Designing a minibinder against an Ig-like domain-containing protein

The surface this binder covers has two parts: a helical stretch near the target's N-terminus, rich in aromatic and aliphatic side chains, and a neighbouring patch of strands and loops. The target is an Ig-like domain-containing protein from Acipenseroidei, and the binder is a 74-residue protein with three helices. Every structure and outcome here comes from prediction, with nothing measured at the bench.

Target sequence: MSDFIYLFIYLFIHLGLPCQADIPVDGILNGAVILPPCVIDGVPKRITWSILNNDTYIATIISGSTKVDLRTEFKDRLDLNASNGSLKIKNLQRKDGMNYKVNIISSTKQCNEVVNLQIIERVQIQKIPESGECQFTLKCLVPNHSHFNYVWNRADDPSVRGSTLEVDIRLKKKQSFTCVASNNVTTSTATVTEHCSNTANVDWK

Starting binder: MSEEERKAMGYYEKFRKKRMRKQIKILVKLLKKEGVSKEEALEFLESLLKEFKEKGESKNSIEFVEMFIERVKQ

This is the structural model for those sequences.
């Protein structure tokens, strides 16, 4: 009874099966993203990033030589960190949304990870004019995604957590609002400046 | 290391541990279903940890066994 279960657990762990789930990462279209590498003991001696399933290398460090222009579709868009093996992809395109594999070797140790990169749209601000131009709602959204955290920043007022901000600028007449959408890997921001057309006081600061 | 890189490495570590905790929860349920006592499970896991360390098993496998032991002790 128990001998079979112990053998199963031993083999499950020994073969690395608990660690086989891919790492999901989100990148903002036209932005940049850092793909996290696997971590092993020691200084990396060899680092390879490839497109999963076709063994096409896109960035490598082999024998101290860094190569990041191995594929024309990634030309001038990759930064590879020799210290930890992280890969930065700049100027993200929709076609960058695919699965990547990293392999890192140090001394006698090796690790692998698969990263699922999804390309998502840049954060957007929607103004909802339910009443006069001096009172309105701002909504900050990364389209089709719910796992982002939102913070609204504005001068002379505290930050507000959440995607929605209720605004009243009857006294200030003019205010700028910055939404920061963030997850664990990337941050996207948008800013709007709003004016109140009310003529009560024009000496603004 | 840049702030961007630090966040990415932190995300990796957090995700990796969450992944391992889910698998450990399943394995604890399996051990309970098979009638393995807490003491029997700990004896097995401590012996496994010792063997893995002696044979130079991967850091991930060793850490997984360590987390597994901690969960069983709870």
């Amino acid at each position: 009874m128990s001998d079979f279960i112990y053998l199963f657990i031993y083999l499950f762990i020994h073969l690395g099966l608990p660690c086989q789930a891919d790492i999901p990462v989100d990148g903002i279209l036209n932005g940049a993203v850092i793909l996290p590498p696997c971590v092993i003991d020691g200084v990396p001696k060899r680092i390879t990033w490839s497109i999963l399933n076709n063994d096409t290398y896109i960035a490598t460090i082999i024998s101290g030589s860094t190569k990041v222009d191995l594929r024309t579709e990634f030309k001038d868009r990759l930064d590879l960190n020799a210290s930890n093996g992280s890969l930065k992809i700049k100027n993200l395109q929709r076609k960058d949304g695919m699965n990547y594999k990293v392999n890192i070797i140090s001394s006698t140790k090796q690790c692998n990870e698969v990263v699922n990169l999804q390309i998502i749209e840049r954060v957007q601000i929607q103004k909802i004019p339910e009443s006069g131009e001096c009172q309105f709602t701002l909504k900050c959204l990364v389209p089709n995604h719910s796992h982002f955290n939102y913070v609204w920043n504005r001068a002379d007022d505290p930050s507000v957590r959440g995607s929605t901000l209720e605004v009243d600028i009857r006294l200030k007449k003019k205010q700028s609002f910055t939404c920061v959408a963030s997850n664990n890997v990337t941050t996207s921001t948008a800013t709007v400046t709003e004016h109140c057309s009310n003529t009560a006081n024009v000496d603004w600061k | 290391m840049s702030e961007e890189e630090r966040k990415a490495m932190g995300y990796y570590e957090k995700f990796r541990k969450k992944r391992m905790r889910k698998q450990i929860k399943i394995l604890v349920k399996l051990l309970k279903k098979e009638g393995v006592s807490k003491e029997e499970a700990l004896e097995f896991l401590e012996s496994l940890l010792k063997e893995f360390k002696e044979k130079g098993e991967s850091k991930n496998s060793i850490e997984f066994v360590e987390m597994f032991i901690e969960r069983v002790k709870q």

Each variant is made from the best design so far and compared with it. Substitutions are always in the binder.

Q: Is V36→I predicted to be harmful or helpful to the complex?

A: Neither; it is roughly neutral. This loop residue rests against target Y6 as either valine or isoleucine, so the extra carbon seems to add little. V36 stays.

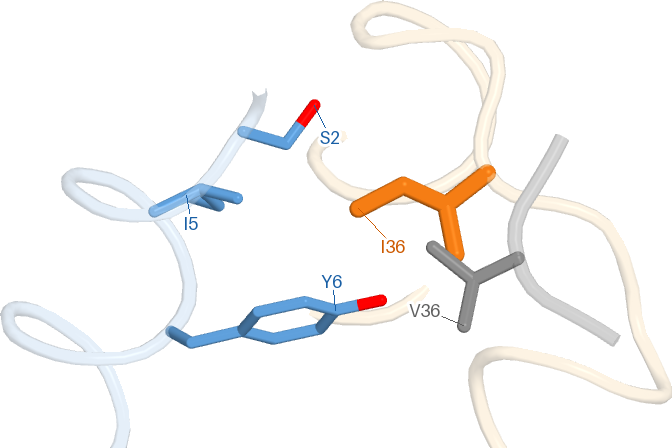
V36→I beside target S2, I5 and Y6, with the old side chain gray, the new one orange and target residues blue. The close-ups each come from a single predicted structure, whose polar contacts are dashed; the text counts only contacts that most of the models share.

Q: Were the binder to carry F15→P, Q23→E and V65→L, how would it fare?

A: Likely far worse, and all three are dropped. Before, F15 in helix 1 lay against target I23 and P24, Q23 against target P18, and V65 in helix 3 against target I13. The variant cannot be placed reliably on the target. Proline is a natural suspect, since it removes an aromatic ring and disrupts helices, but its effect is not isolated.

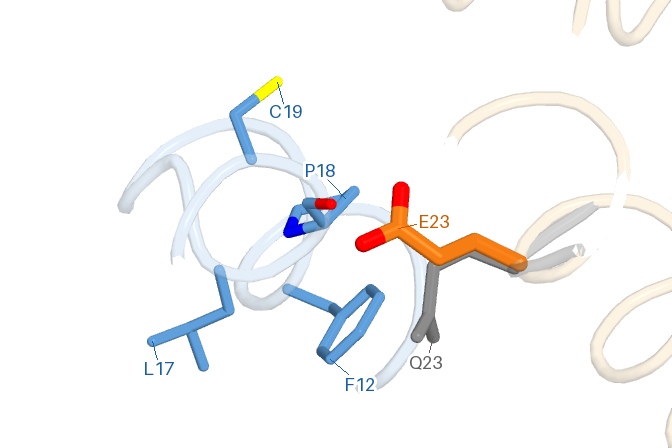
Q23→E near target F12, L17, P18 and C19, with the variant overlaid on the earlier design's pose.

Q: Does K7→R enhance the predicted affinity?

A: No, it is comparable. The lysine in helix 1 only grazes target N184, and arginine finds no lasting partner. The charge is conserved and little contact is at stake. K7 stays.

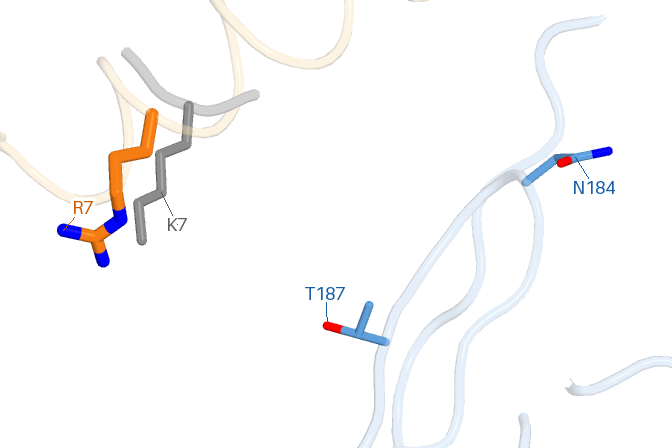
K7→R near target N184 and T187.

Q: Do M9→V, F15→I and E40→R together harm or help the modelled complex?

A: They harm it and are set aside. In helix 1, M9 sat against target P37 and F15 against target I23 and P24; their shorter, branched replacements hardly reach those partners. Position 40, in helix 2, only brushes target Y6 with either charge. Lost nonpolar contact is a plausible cause, though the blame cannot be divided.

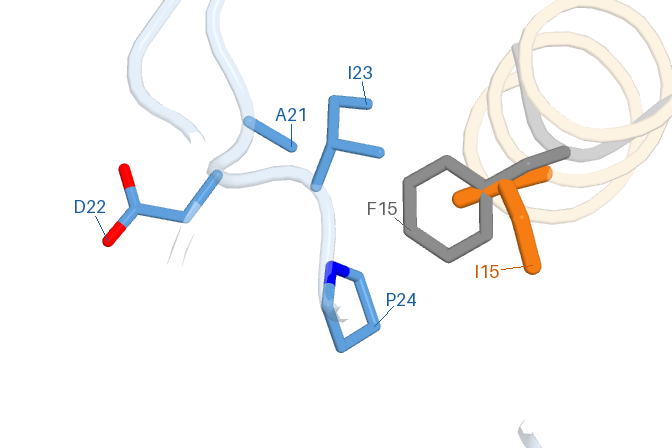
F15→I beside target A21, D22, I23 and P24.

Q: How would a binder carrying Y11→E fare?

A: Likely on par with the best design so far. The tyrosine in helix 1 leans on target N184 and V185, while glutamate makes no consistent contact. That packing appears dispensable here, but removing it gains nothing, so Y11 stays.

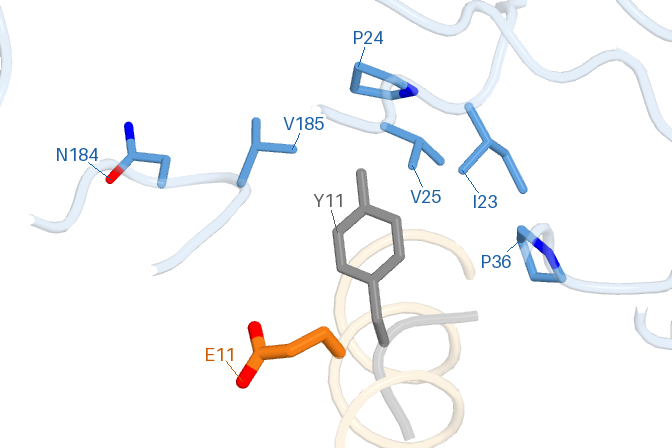
Y11→E near target I23, P24, V25, P36, N184 and V185.

Q: Does the variant with Y11→W, F15→S and F44→I show enhanced predicted affinity?

A: No, it is diminished, and the variant is discarded. Tryptophan keeps the tyrosine's partners, but the small, polar serine lets go of target I23 and P24. In helix 2, position 44 trades target I9 for S2 and I5 while keeping Y6. Nearby contacts rearrange: binder L48 and E51 reach target Y6, while binder L30 and E34 lose target I5 and binder L31 loses target I9. Either lost phenylalanine could be responsible.

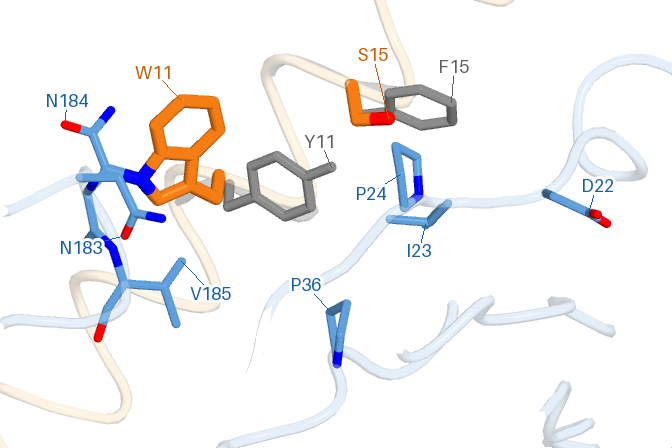
Y11→W and F15→S near target D22, I23, P24, P36, N183, N184 and V185.

Q: Are K25→D and L31→M, both in helix 1, expected to harm or help?

A: Neither. Position 25 has no stable contact with the target before or after its charge is reversed. Methionine meets target I9 as leucine did, suggesting that either nonpolar chain serves. Neither substitution is kept.

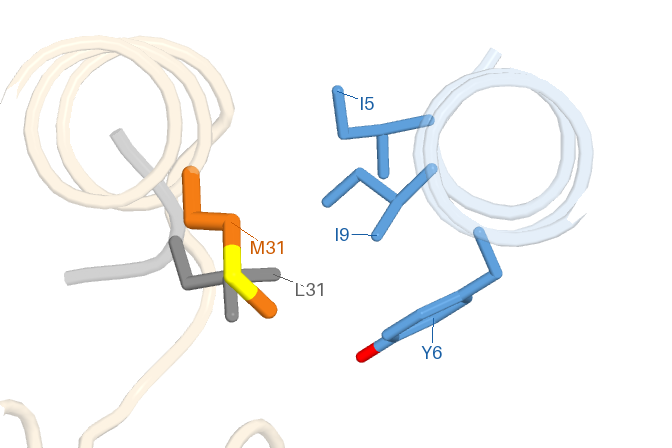
L31→M beside target I5, Y6 and I9.

Q: What should we expect of a binder with Y12→H, L27→E and K59→R?

A: It is predicted to fare far worse, so none is retained. In helix 1, Y12 nestled against target I23 and P36, and L27 against target F12; in helix 3, K59 formed a salt bridge with target D41. The model now finds no dependable binding arrangement. Putting polar or charged groups against nonpolar surface seems more costly than swapping one positive residue for another, but these substitutions are not tested separately.

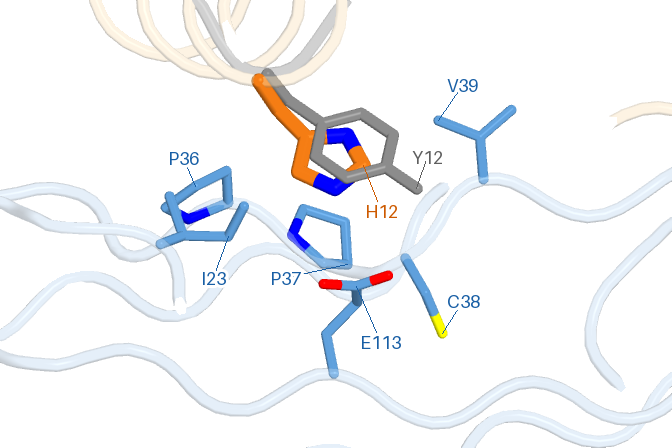
Y12→H near target I23, P36, P37, C38, V39 and E113.

Q: Do E4→D, M20→F and F64→L raise the predicted affinity?

A: No, it is comparable, and they are left behind. At the start of helix 1, the shorter aspartate loses the salt bridge to target K88 and most of the contact with target I34. M20 only skimmed target C19, and phenylalanine finds no firm hold. In helix 3, L64 keeps target I13 but gives up P18. These lost contacts may matter little, unless the effects offset one another.

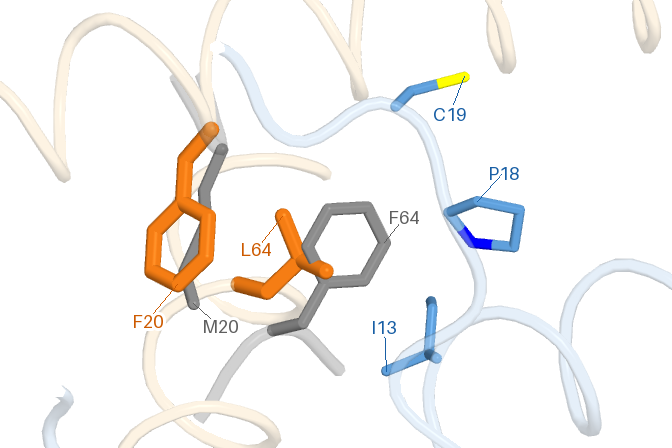
F64→L and M20→F near target I13, P18 and C19.

Q: Is S61→N harmful or helpful in the prediction?

A: Helpful, and this becomes the best design so far. The serine in helix 3 made a hydrogen bond to the backbone of target I13. Asparagine keeps it, also bonds to the backbone of target H14, and lies against I13. Its longer amide probably suits the backbone groups exposed where the target's helix ends. Elsewhere, binder R19 gains a hydrogen bond to the backbone of target C19, while binder Y11 loses target N184.

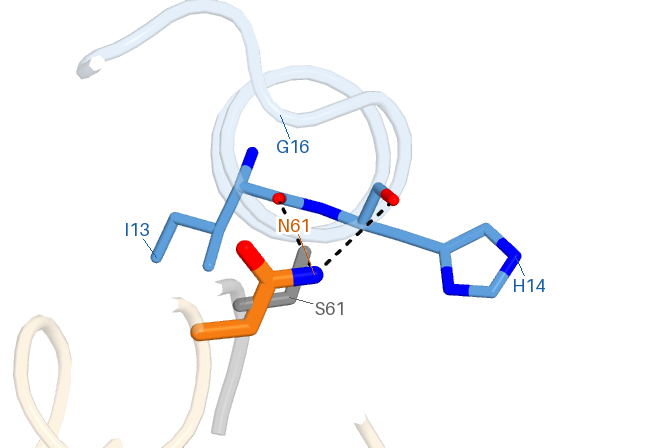
S61→N beside target I13, H14 and G16.

Q: Were the binder now to carry E57→H, how would it do?

A: Likely worse, so E57 stays. This loop glutamate forms a hydrogen bond with target H14, whereas histidine merely rests against it. Binder N61 also loses its bond to the H14 backbone, and binder R19 and M20 lose contacts with target C19, although binder Y12 gains target C38. The carboxylate may help hold this polar network in place.

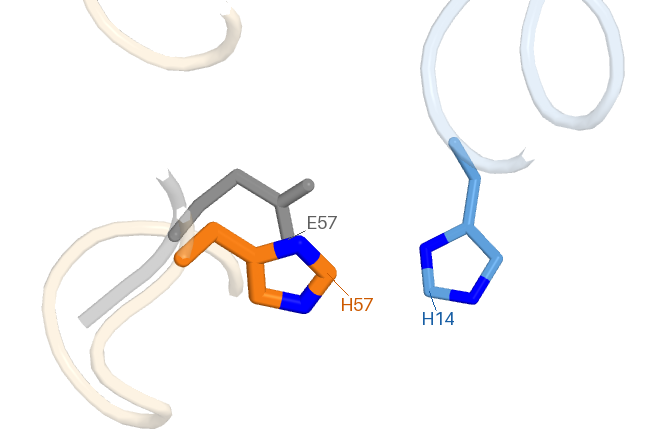
E57→H beside target H14.

Q: Does combining M20→L, V36→I and V65→L enhance the predicted affinity?

A: Yes, and all three are carried forward. Position 20 shifts from target C19 to P18, whose nonpolar ring suits leucine. I36 still meets target Y6, and L65 has only a faint contact with target I13, less than valine had. Binder R16 gains a hydrogen bond to the backbone of target P37, and binder F52 and Y11 pick up target H14 and N184. Meanwhile, binder R19 loses target C19, and binder Y11 loses a bond to the backbone of target P24. V36→I was neutral alone earlier, which points toward the leucines without singling out either.

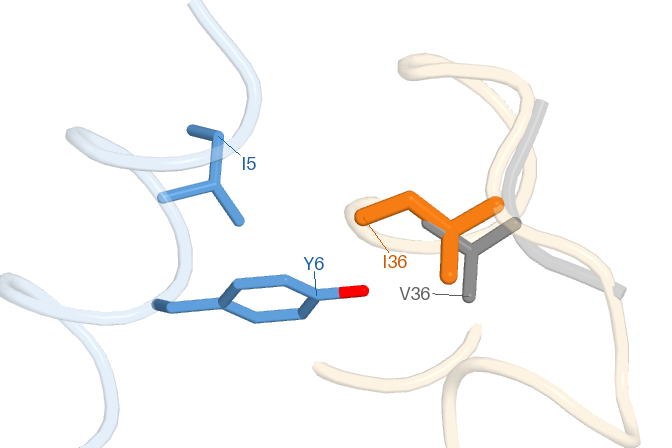
V36→I beside target I5 and Y6.

Q: In this new setting, is K7→R predicted to harm or help?

A: Again neither. This time lysine has no lasting contact and arginine just brushes target N184, apparently too lightly to matter. K7 is retained.

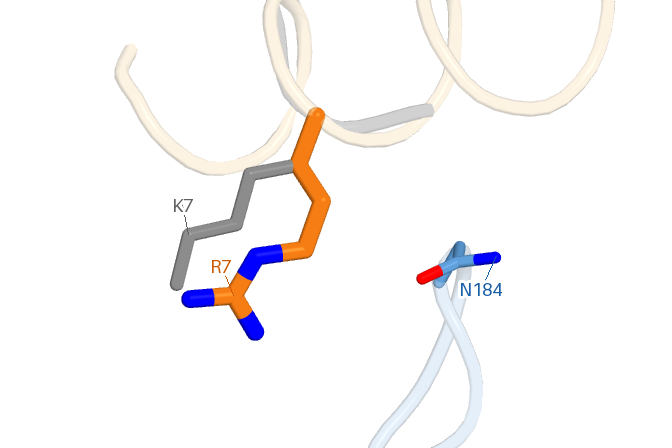
K7→R near target N184.

Q: How would the binder fare with E4→L and Q23→W?

A: Likely better, and both join the best design so far. L4 gives up the salt bridge to target K88, keeps I34, and reaches V185 and T186. W23 keeps target P18 and adds F12, a natural partner for an aromatic ring. Binder K7 and A8 settle against target N184 and V185, with a backbone-to-backbone hydrogen bond from A8 to N184, while binder E5 loses its bonds to target N84 and S86. Broader nonpolar contact probably explains the gain, though the two substitutions are not separated.

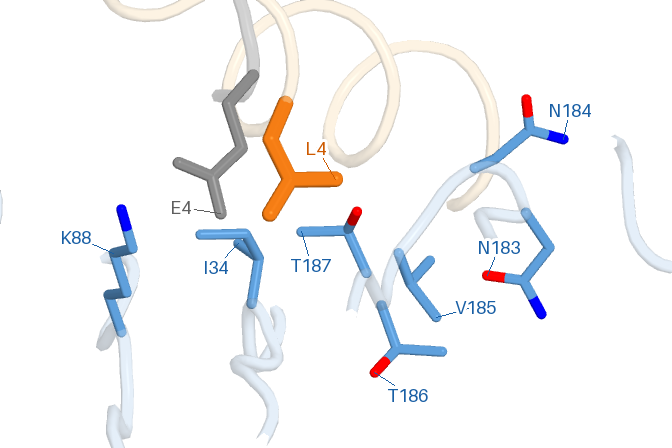
E4→L among target I34, K88, N183, N184, V185, T186 and T187.

Q: Does the variant with Y11→L, L20→N and F52→Y show enhanced predicted affinity?

A: No, it is greatly diminished, and the variant is not kept. Y11 lay against target N184 and V185, L20 against target P18 and C19, and F52 in helix 2 against target Y10, I13 and H14. No trustworthy pose remains to inspect. Since position 11 tolerated glutamate earlier, the new polar groups at 20 and 52 are likelier culprits, but that is an inference.

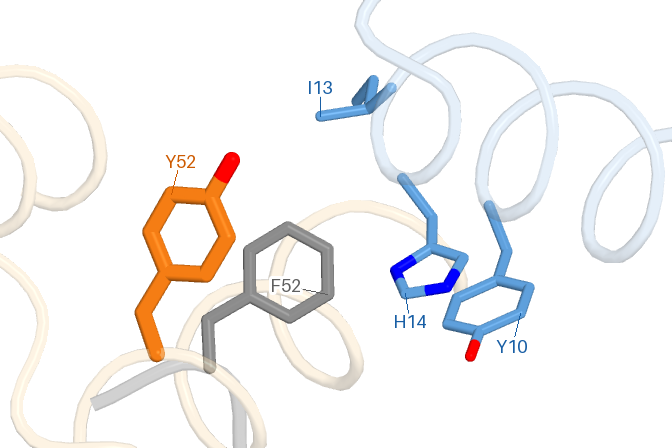
F52→Y near target Y10, I13 and H14, with the variant overlaid on the earlier design's pose.

The best design overall carries E4→L, M20→L, Q23→W, V36→I, S61→N and V65→L. It is predicted to be far better than the start, with a confidently modelled interface.

Final binder: MSELERKAMGYYEKFRKKRLRKWIKILVKLLKKEGISKEEALEFLESLLKEFKEKGESKNNIEFLEMFIERVKQ

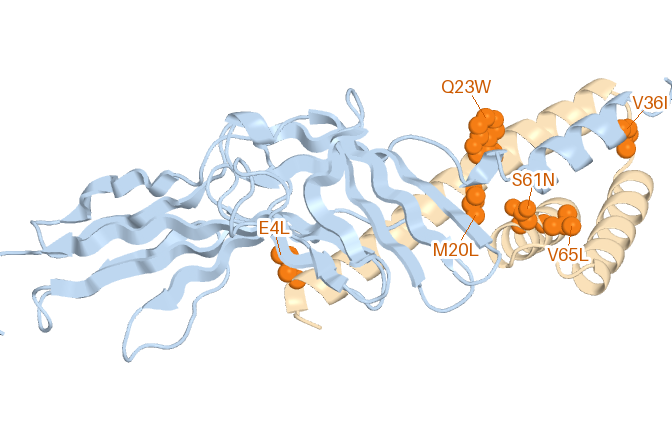
The final complex, with the target pale blue, the binder pale orange, and side chains that differ from the start as orange spheres.

What does this target want from a binder? The predictions favor broad nonpolar cover. Along the target's helical stretch, binder W23 and L27 meet F12, binder F44 meets Y6 and I9, binder F52 meets Y10, I13 and H14, and binder L20 meets P18. On the strands and loops, they favor aromatic rings at binder 12 and 15 against target I23 and its neighbours, methionine at 9 against target P37, and leucine at 4 against target I34 and V185. Most of this evidence comes from grouped substitutions.

The clearest single-residue preferences are polar: asparagine at binder 61 for the backbone of target I13 and H14, and glutamate at binder 57 for target H14. Binder positions 7, 11, 25, 31 and 36 tolerate some change. The predictions argue against histidine at 57 and, less specifically, against replacing F15 with smaller residues or proline, or adding polar groups where the binder meets the target's nonpolar surface.